# Fitting a nanobody to a RelE/ParE family toxin

How do you grip a helical surface where acidic side chains sit right beside greasy ones? A binder must cover the hydrophobic patches without stripping water from charges it cannot pair. Here a nanobody faces that problem on a type II toxin-antitoxin system RelE/ParE family toxin from Acidobacteriota.

Target sequence: MRRLFLLTPEAKSDLEQILLDIAEDSPDTAERLRQEFYEGLQSLGRLPGIGHYHDELLSRKYRFWNFYSYVVAYVWEARPIQVISVVHGARDLAVFFNLRVGQDT

Starting nanobody: QVQLVESGGGLVQPGGSLRLSCAASGFTSNIKIMYWVRQAPGKGPEWLSHMRLDNGRTKYTDSVKGRFTISRDNAKNTLYLQMNSLKPDDTAVYYCVALEVGLDITRYWGQGTQVTVSS

All structures and binding changes here are computed predictions, unconfirmed by measurement. Numbering is sequential rather than by an antibody scheme. Each variant mutates the working design, the best nanobody so far, whose binding loops are CDR1, CDR2 and CDR3.

## Leu103Val

Would the Leu103Val variant hurt the binder's grip?

Prediction: No, binding should hold steady.

In CDR3, valine keeps leucine's backbone hydrogen bond to target Arg34 but no longer reaches target Lys12, and binder Val101 loses its packing. These losses apparently cost little. Leucine stays.

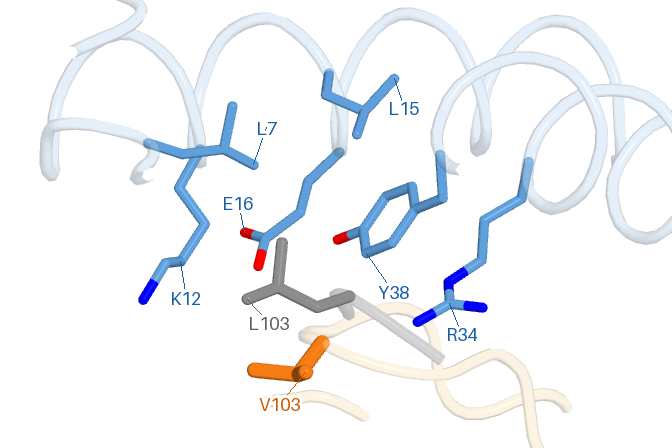
Leu103Val near target Lys12 and Arg34, with the old side chain gray, the new one orange and target residues blue. In every panel, a dashed line is a polar contact in that particular model; only those that persist from model to model count as bonds in the text.

## Ile105Leu

Does Ile105Leu improve complementarity at the interface?

Prediction: Yes, binding improves.

This CDR3 isoleucine rests against target Ala30, Glu31 and Arg34; leucine keeps the first two. Binder Val101 also trades target Leu19 for Glu16. Branching farther from the backbone may let leucine sit more comfortably against the helix. It joins the working design.

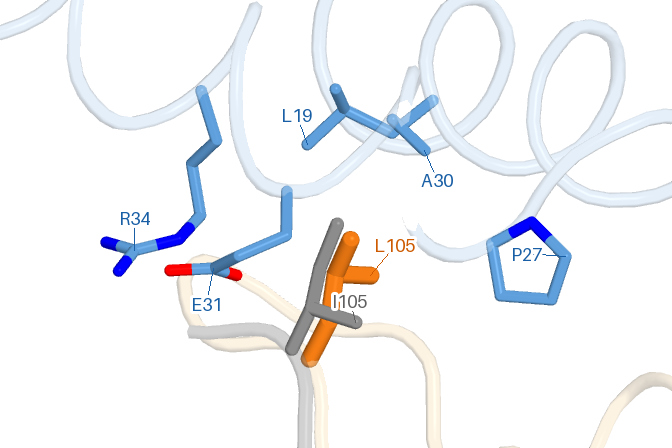
Ile105Leu beside target Ala30, Glu31 and Arg34.

## Asp104Glu

If Asp104Glu went into the binder, would the complex be more or less stable?

Prediction: About equally stable.

Either acid forms a salt bridge from CDR3 to target Arg34, whose flexible side chain probably accommodates the extra length. The working design keeps aspartate.

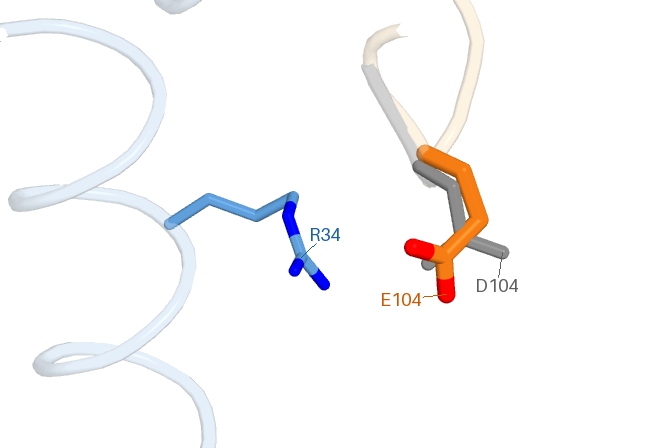
Asp104Glu opposite target Arg34.

## Gly102Phe

Would Gly102Phe loosen the nanobody's hold?

Prediction: Yes, it would weaken binding.

This CDR3 glycine grazes target Glu16 and Leu19. Phenylalanine only brushes Glu16, and binder Leu103 loses the backbone hydrogen bond it now makes to target Tyr38. The ring may disturb the loop without adding useful packing, and it is not kept.

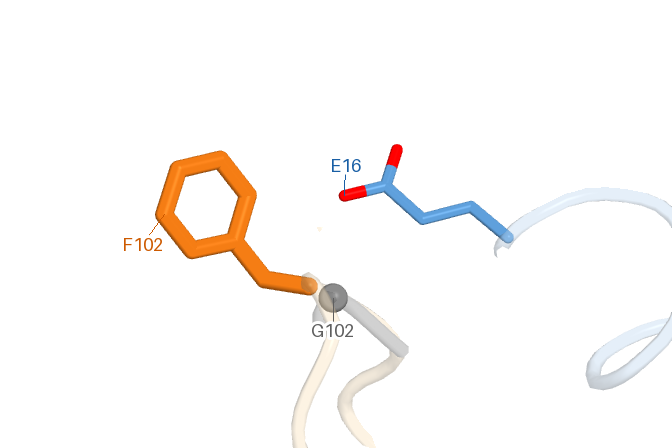
Gly102Phe near target Glu16.

## Arg57Leu + Leu103Lys + Asp104Tyr + Leu105Ile

Does Arg57Leu + Leu103Lys + Asp104Tyr + Leu105Ile improve the fit?

Prediction: No, binding worsens sharply.

Two salt bridges disappear: CDR2 Arg57 to target Glu24, and CDR3 Asp104 to target Arg34, against which tyrosine merely rests. Binder Lys103 leaves target Lys12 and moves its backbone bond from Tyr38 to Arg34, while binder Ile105 adds target Leu19 and Arg34. Lost charge pairing is a plausible cause, though no mutation is isolated. The set is dropped.

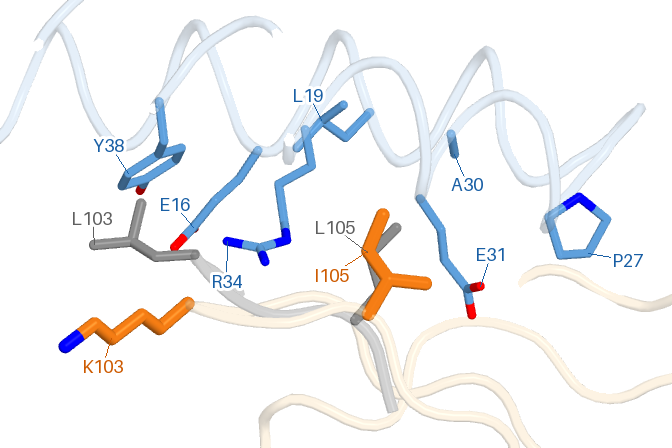
Leu105Ile + Leu103Lys among target Leu19, Glu31, Arg34 and Tyr38.

## Arg57Tyr

Would Arg57Tyr make the complex more or less stable?

Prediction: Less stable.

Tyrosine still touches target Glu24 but cannot replace arginine's salt bridge, suggesting that charge matters at this CDR2 position. Binder Val101 also loses target Glu16. Arginine stays.

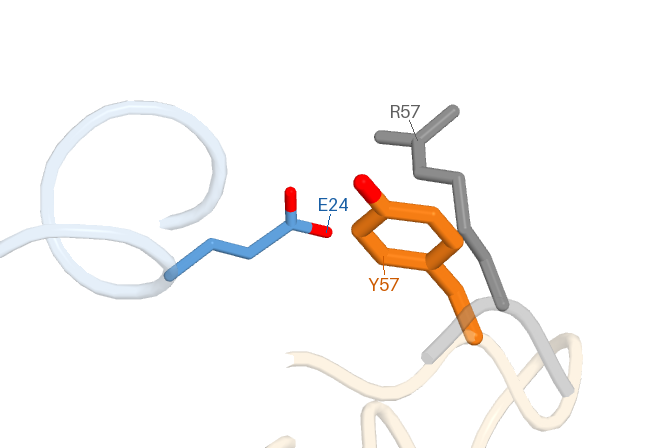
Arg57Tyr beside target Glu24.

## Ile33Val + Arg52Ile + Gly102Leu + Leu105Ile

Would Ile33Val + Arg52Ile + Gly102Leu + Leu105Ile hurt the binder's grip?

Prediction: Yes, severely.

The variant cannot be placed reliably, so its contacts are unknown. In the working design, CDR1 Ile33 covers target Leu20, Ala23 and Glu24, and CDR2 Arg52 pairs with target Asp21 and Glu24. Trimming one and removing the other's charge while altering CDR3 may take away too much support. None of these mutations is kept.

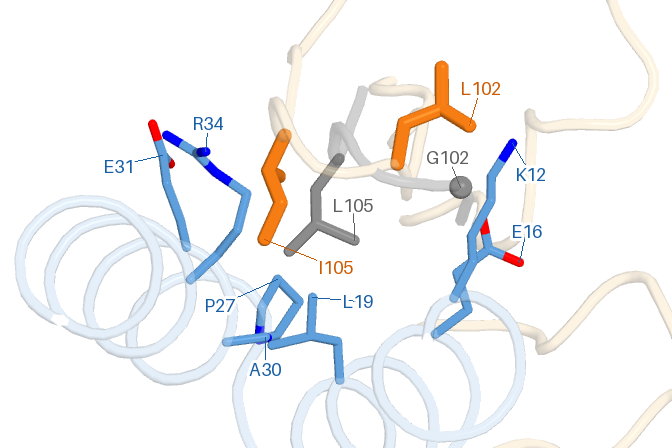
Leu105Ile + Gly102Leu with target Glu16, Leu19, Ala30 and Glu31.

## Tyr35Arg + Gly102Trp + Leu103Lys + Arg107Asp

Does Tyr35Arg + Gly102Trp + Leu103Lys + Arg107Asp make the surfaces more complementary?

Prediction: No, binding is much worse.

No trustworthy bound arrangement emerges. Before mutation, binder Tyr35 and Arg107 both touch target Pro27, and Arg107 pairs with target Asp28. Reversing that charge could cause repulsion, but the other mutations may contribute too. The working design stands.

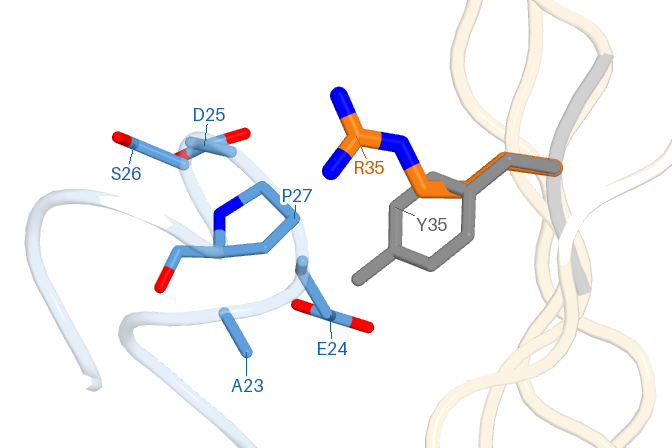
Tyr35Arg near target Ala23 and Pro27, with the variant overlaid on the earlier design's pose.

## Tyr35Ala

With Tyr35Ala in the binder, is the complex more or less stable?

Prediction: Less stable.

The CDR1 tyrosine lies against target Pro27 and hydrogen-bonds to the backbone of target Ala23. Alanine does neither, and shifts in CDR3 packing apparently fail to compensate. Tyrosine stays.

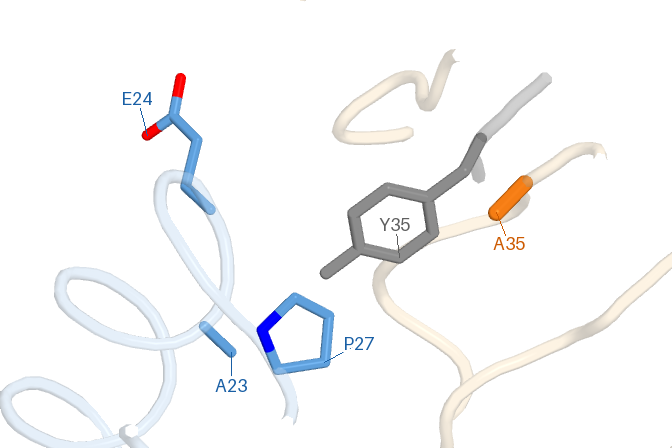
Tyr35Ala facing target Ala23, Glu24 and Pro27.

## Tyr35Ile + Arg57Lys + Leu99Asn + Gly102Ser

Would Tyr35Ile + Arg57Lys + Leu99Asn + Gly102Ser weaken the grip?

Prediction: No, binding should stay about the same.

Isoleucine loses tyrosine's hydrogen bond but still covers target Pro27, and lysine preserves the salt bridge to target Glu24. In CDR3, asparagine gives up only a glancing contact, while serine settles against target Glu16. With much of the chemistry preserved, gains and losses may cancel. The working design is unchanged.

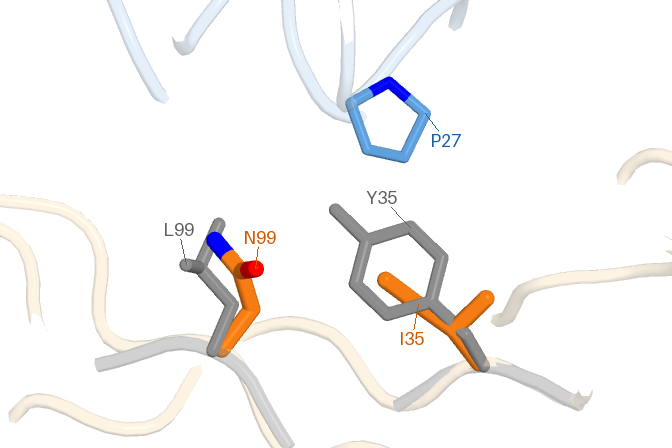
Tyr35Ile + Leu99Asn near target Pro27, with the old binder overlaid on the new pose.

## Leu105Phe

Does Leu105Phe improve complementarity with the toxin?

Prediction: No, binding worsens greatly.

Phenylalanine keeps target Ala30 and Glu31 and adds Leu19 and Arg34, but binder Leu103 loses its hold on target Lys12 and Tyr38. The ring may make room for itself by displacing the loop, so extra local contact need not mean a better interface. Leucine stays.

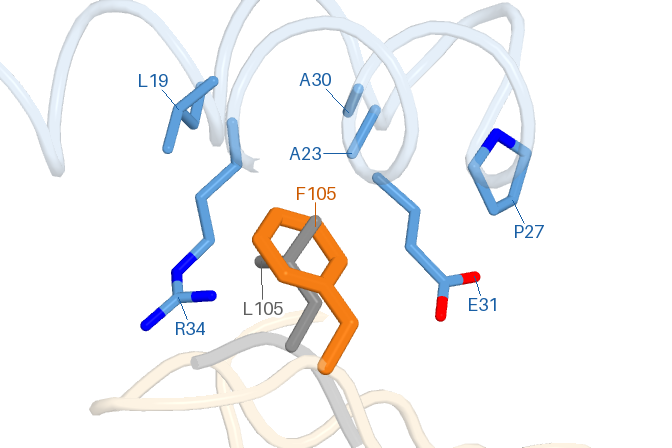
Leu105Phe among target Leu19, Ala30, Glu31 and Arg34.

## His50Met

If His50Met went into the binder, would the complex gain or lose stability?

Prediction: It would be more stable.

Both side chains reach from CDR2 to lie against target Glu24, though only histidine hydrogen-bonds to its backbone. The contacts alone do not explain the gain; flexible, nonpolar methionine may be cheaper to bury. It enters the working design.

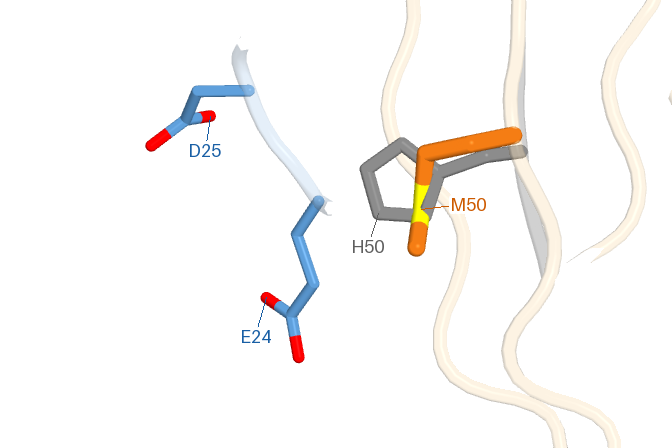
His50Met beside target Glu24 and Asp25.

## Asp54Glu + Gly102Thr + Leu103Val + Asp104Glu

Would Asp54Glu + Gly102Thr + Leu103Val + Asp104Glu hurt the binder's grip?

Prediction: No, it would improve it.

Binder Val103 keeps target Lys12, adds Leu15 and switches its backbone hydrogen bond from target Tyr38 to Glu16. Binder Glu104 retains the bridge to target Arg34, while Thr102 in CDR3 and Glu54 in CDR2 only skim the surface. Leu103Val and Asp104Glu are each neutral in earlier backgrounds, so the gain may reflect a joint reseating of CDR3. All four carry forward.

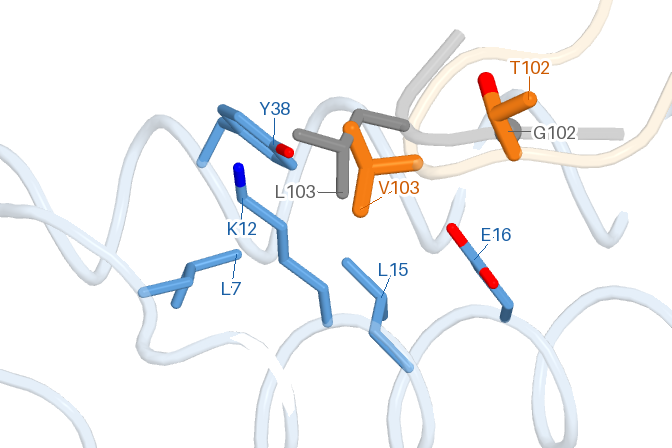
Leu103Val + Gly102Thr near target Lys12, Leu15, Glu16 and Tyr38.

## Arg107Phe

Does Arg107Phe make a better match for the target?

Prediction: No, binding worsens.

This CDR3 arginine leans on target Pro27, hydrogen-bonds to its backbone and forms a salt bridge with target Asp28. Phenylalanine keeps only the packing, which suggests the polar contacts matter. Arginine stays.

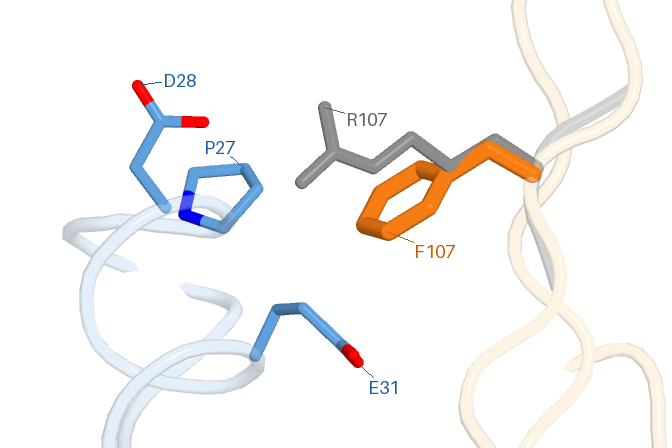
Arg107Phe beside target Pro27, Asp28 and Glu31.

## Arg107Leu

Would the complex be more or less stable with Arg107Leu?

Prediction: Less stable.

Leucine likewise touches target Pro27 without either polar interaction, and binder Val103 slips off target Lys12, Leu15 and Glu16. Two differently shaped hydrophobes fall short, pointing to arginine's charged tip as the missing ingredient. The mutation is dropped.

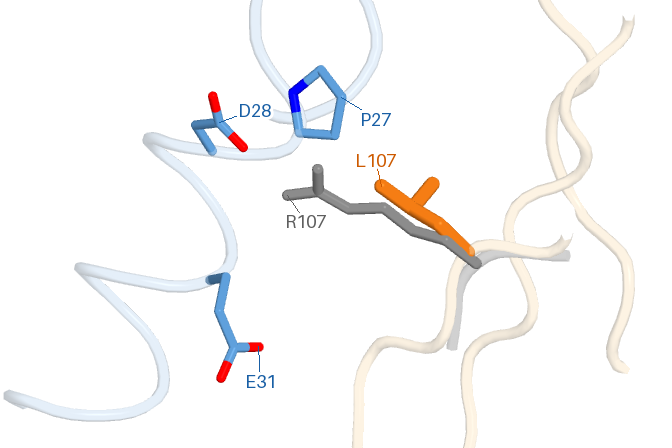
Arg107Leu beside target Pro27, Asp28 and Glu31.

## Ile33Leu + Met50Lys + Val101Lys + Val103Tyr

Would Ile33Leu + Met50Lys + Val101Lys + Val103Tyr loosen the binder's hold?

Prediction: Yes, it would weaken binding drastically.

All four original residues pack against the toxin, including binder Met50 on target Glu24 and binder Val101 on target Glu16 and Leu20. The variant's placement is too uncertain to interpret. Burying lysines may be costly even near acids, and the other replacements may fit poorly. The set is discarded.

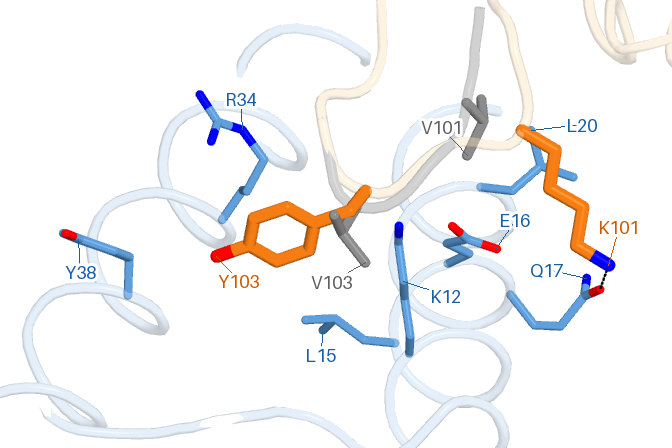
Val103Tyr + Val101Lys with target Lys12, Leu15, Glu16 and Leu20.

## Thr102His

Does Thr102His improve the fit at the interface?

Prediction: No, binding weakens.

Threonine lightly touches target Glu16 and Leu19, whereas histidine finds no lasting partner. Binder Val103 leaves target Lys12 and Leu15, and its backbone bond moves from target Glu16 to Arg34. As with phenylalanine, a ring here seems to unsettle its neighbor. Threonine stays.

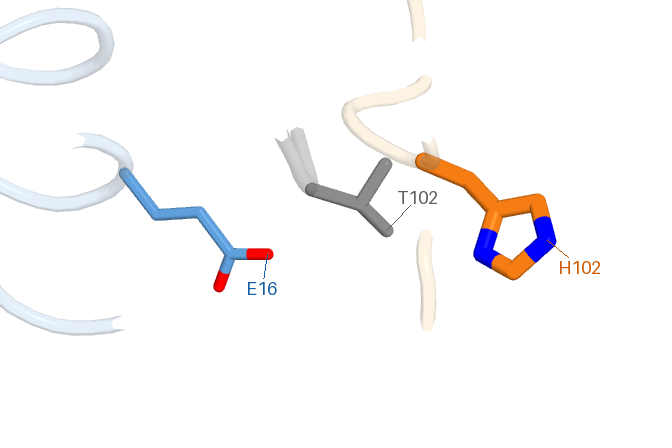
Thr102His near target Glu16.

## Met50His

If Met50His went into the binder, would the complex be more or less stable?

Prediction: Less stable.

Histidine regains its hydrogen bond to the backbone of target Glu24, but binder Lys59 loses a salt bridge to that residue, and binder Arg107 loses its hydrogen bond to target Pro27. Methionine, now favored in two backgrounds, stays.

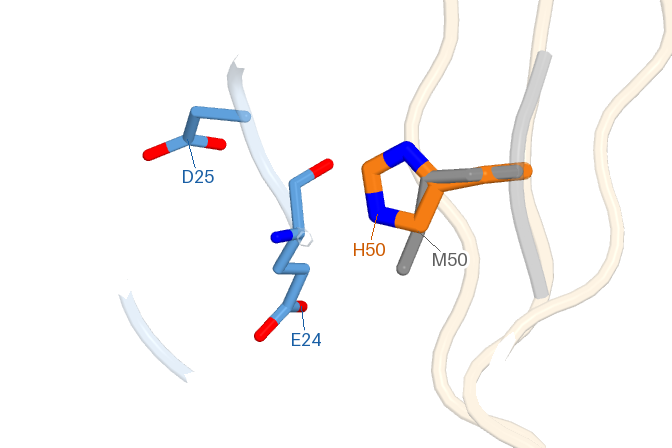
Met50His beside target Glu24 and Asp25.

## What this target wants

The best design carries His50Met + Asp54Glu + Gly102Thr + Leu103Val + Asp104Glu + Ile105Leu and is predicted to bind far better than the starting nanobody.

Final sequence: QVQLVESGGGLVQPGGSLRLSCAASGFTSNIKIMYWVRQAPGKGPEWLSMMRLENGRTKYTDSVKGRFTISRDNAKNTLYLQMNSLKPDDTAVYYCVALEVTVELTRYWGQGTQVTVSS

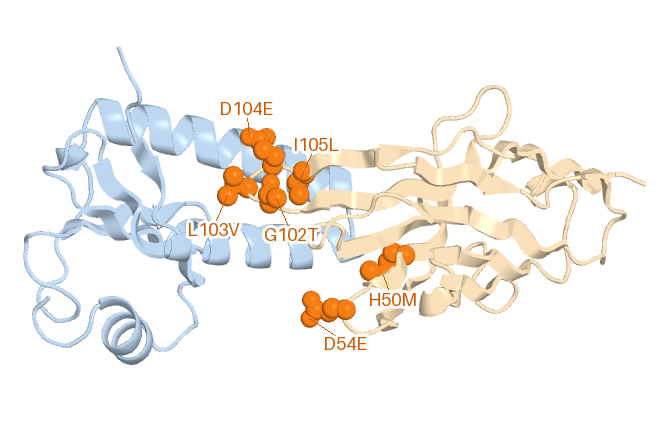
The final complex, with the target pale blue, the binder pale orange and side chains that differ from the start as orange spheres.

The predictions favor positive charges facing the target's acids: binder Arg52, Arg57 and Lys59 around target Asp21, Glu24 and Asp25, and binder Arg107 at target Asp28. Either acid at binder position 104 can answer target Arg34.

Between these charges, they favor closely fitted packing. Binder Ile33 and Val101 cover target Leu20, while binder Tyr35 and framework Trp47 cover target Pro27. On the nanobody, methionine is preferred to histidine at 50, and leucine to isoleucine or phenylalanine at 105, alongside a small residue at 102 and an aliphatic one at 103.

The binder changes to avoid, by these predictions, are removing the charge at 57 or 107, cutting 35 down to alanine, and putting rings at 102 or 105.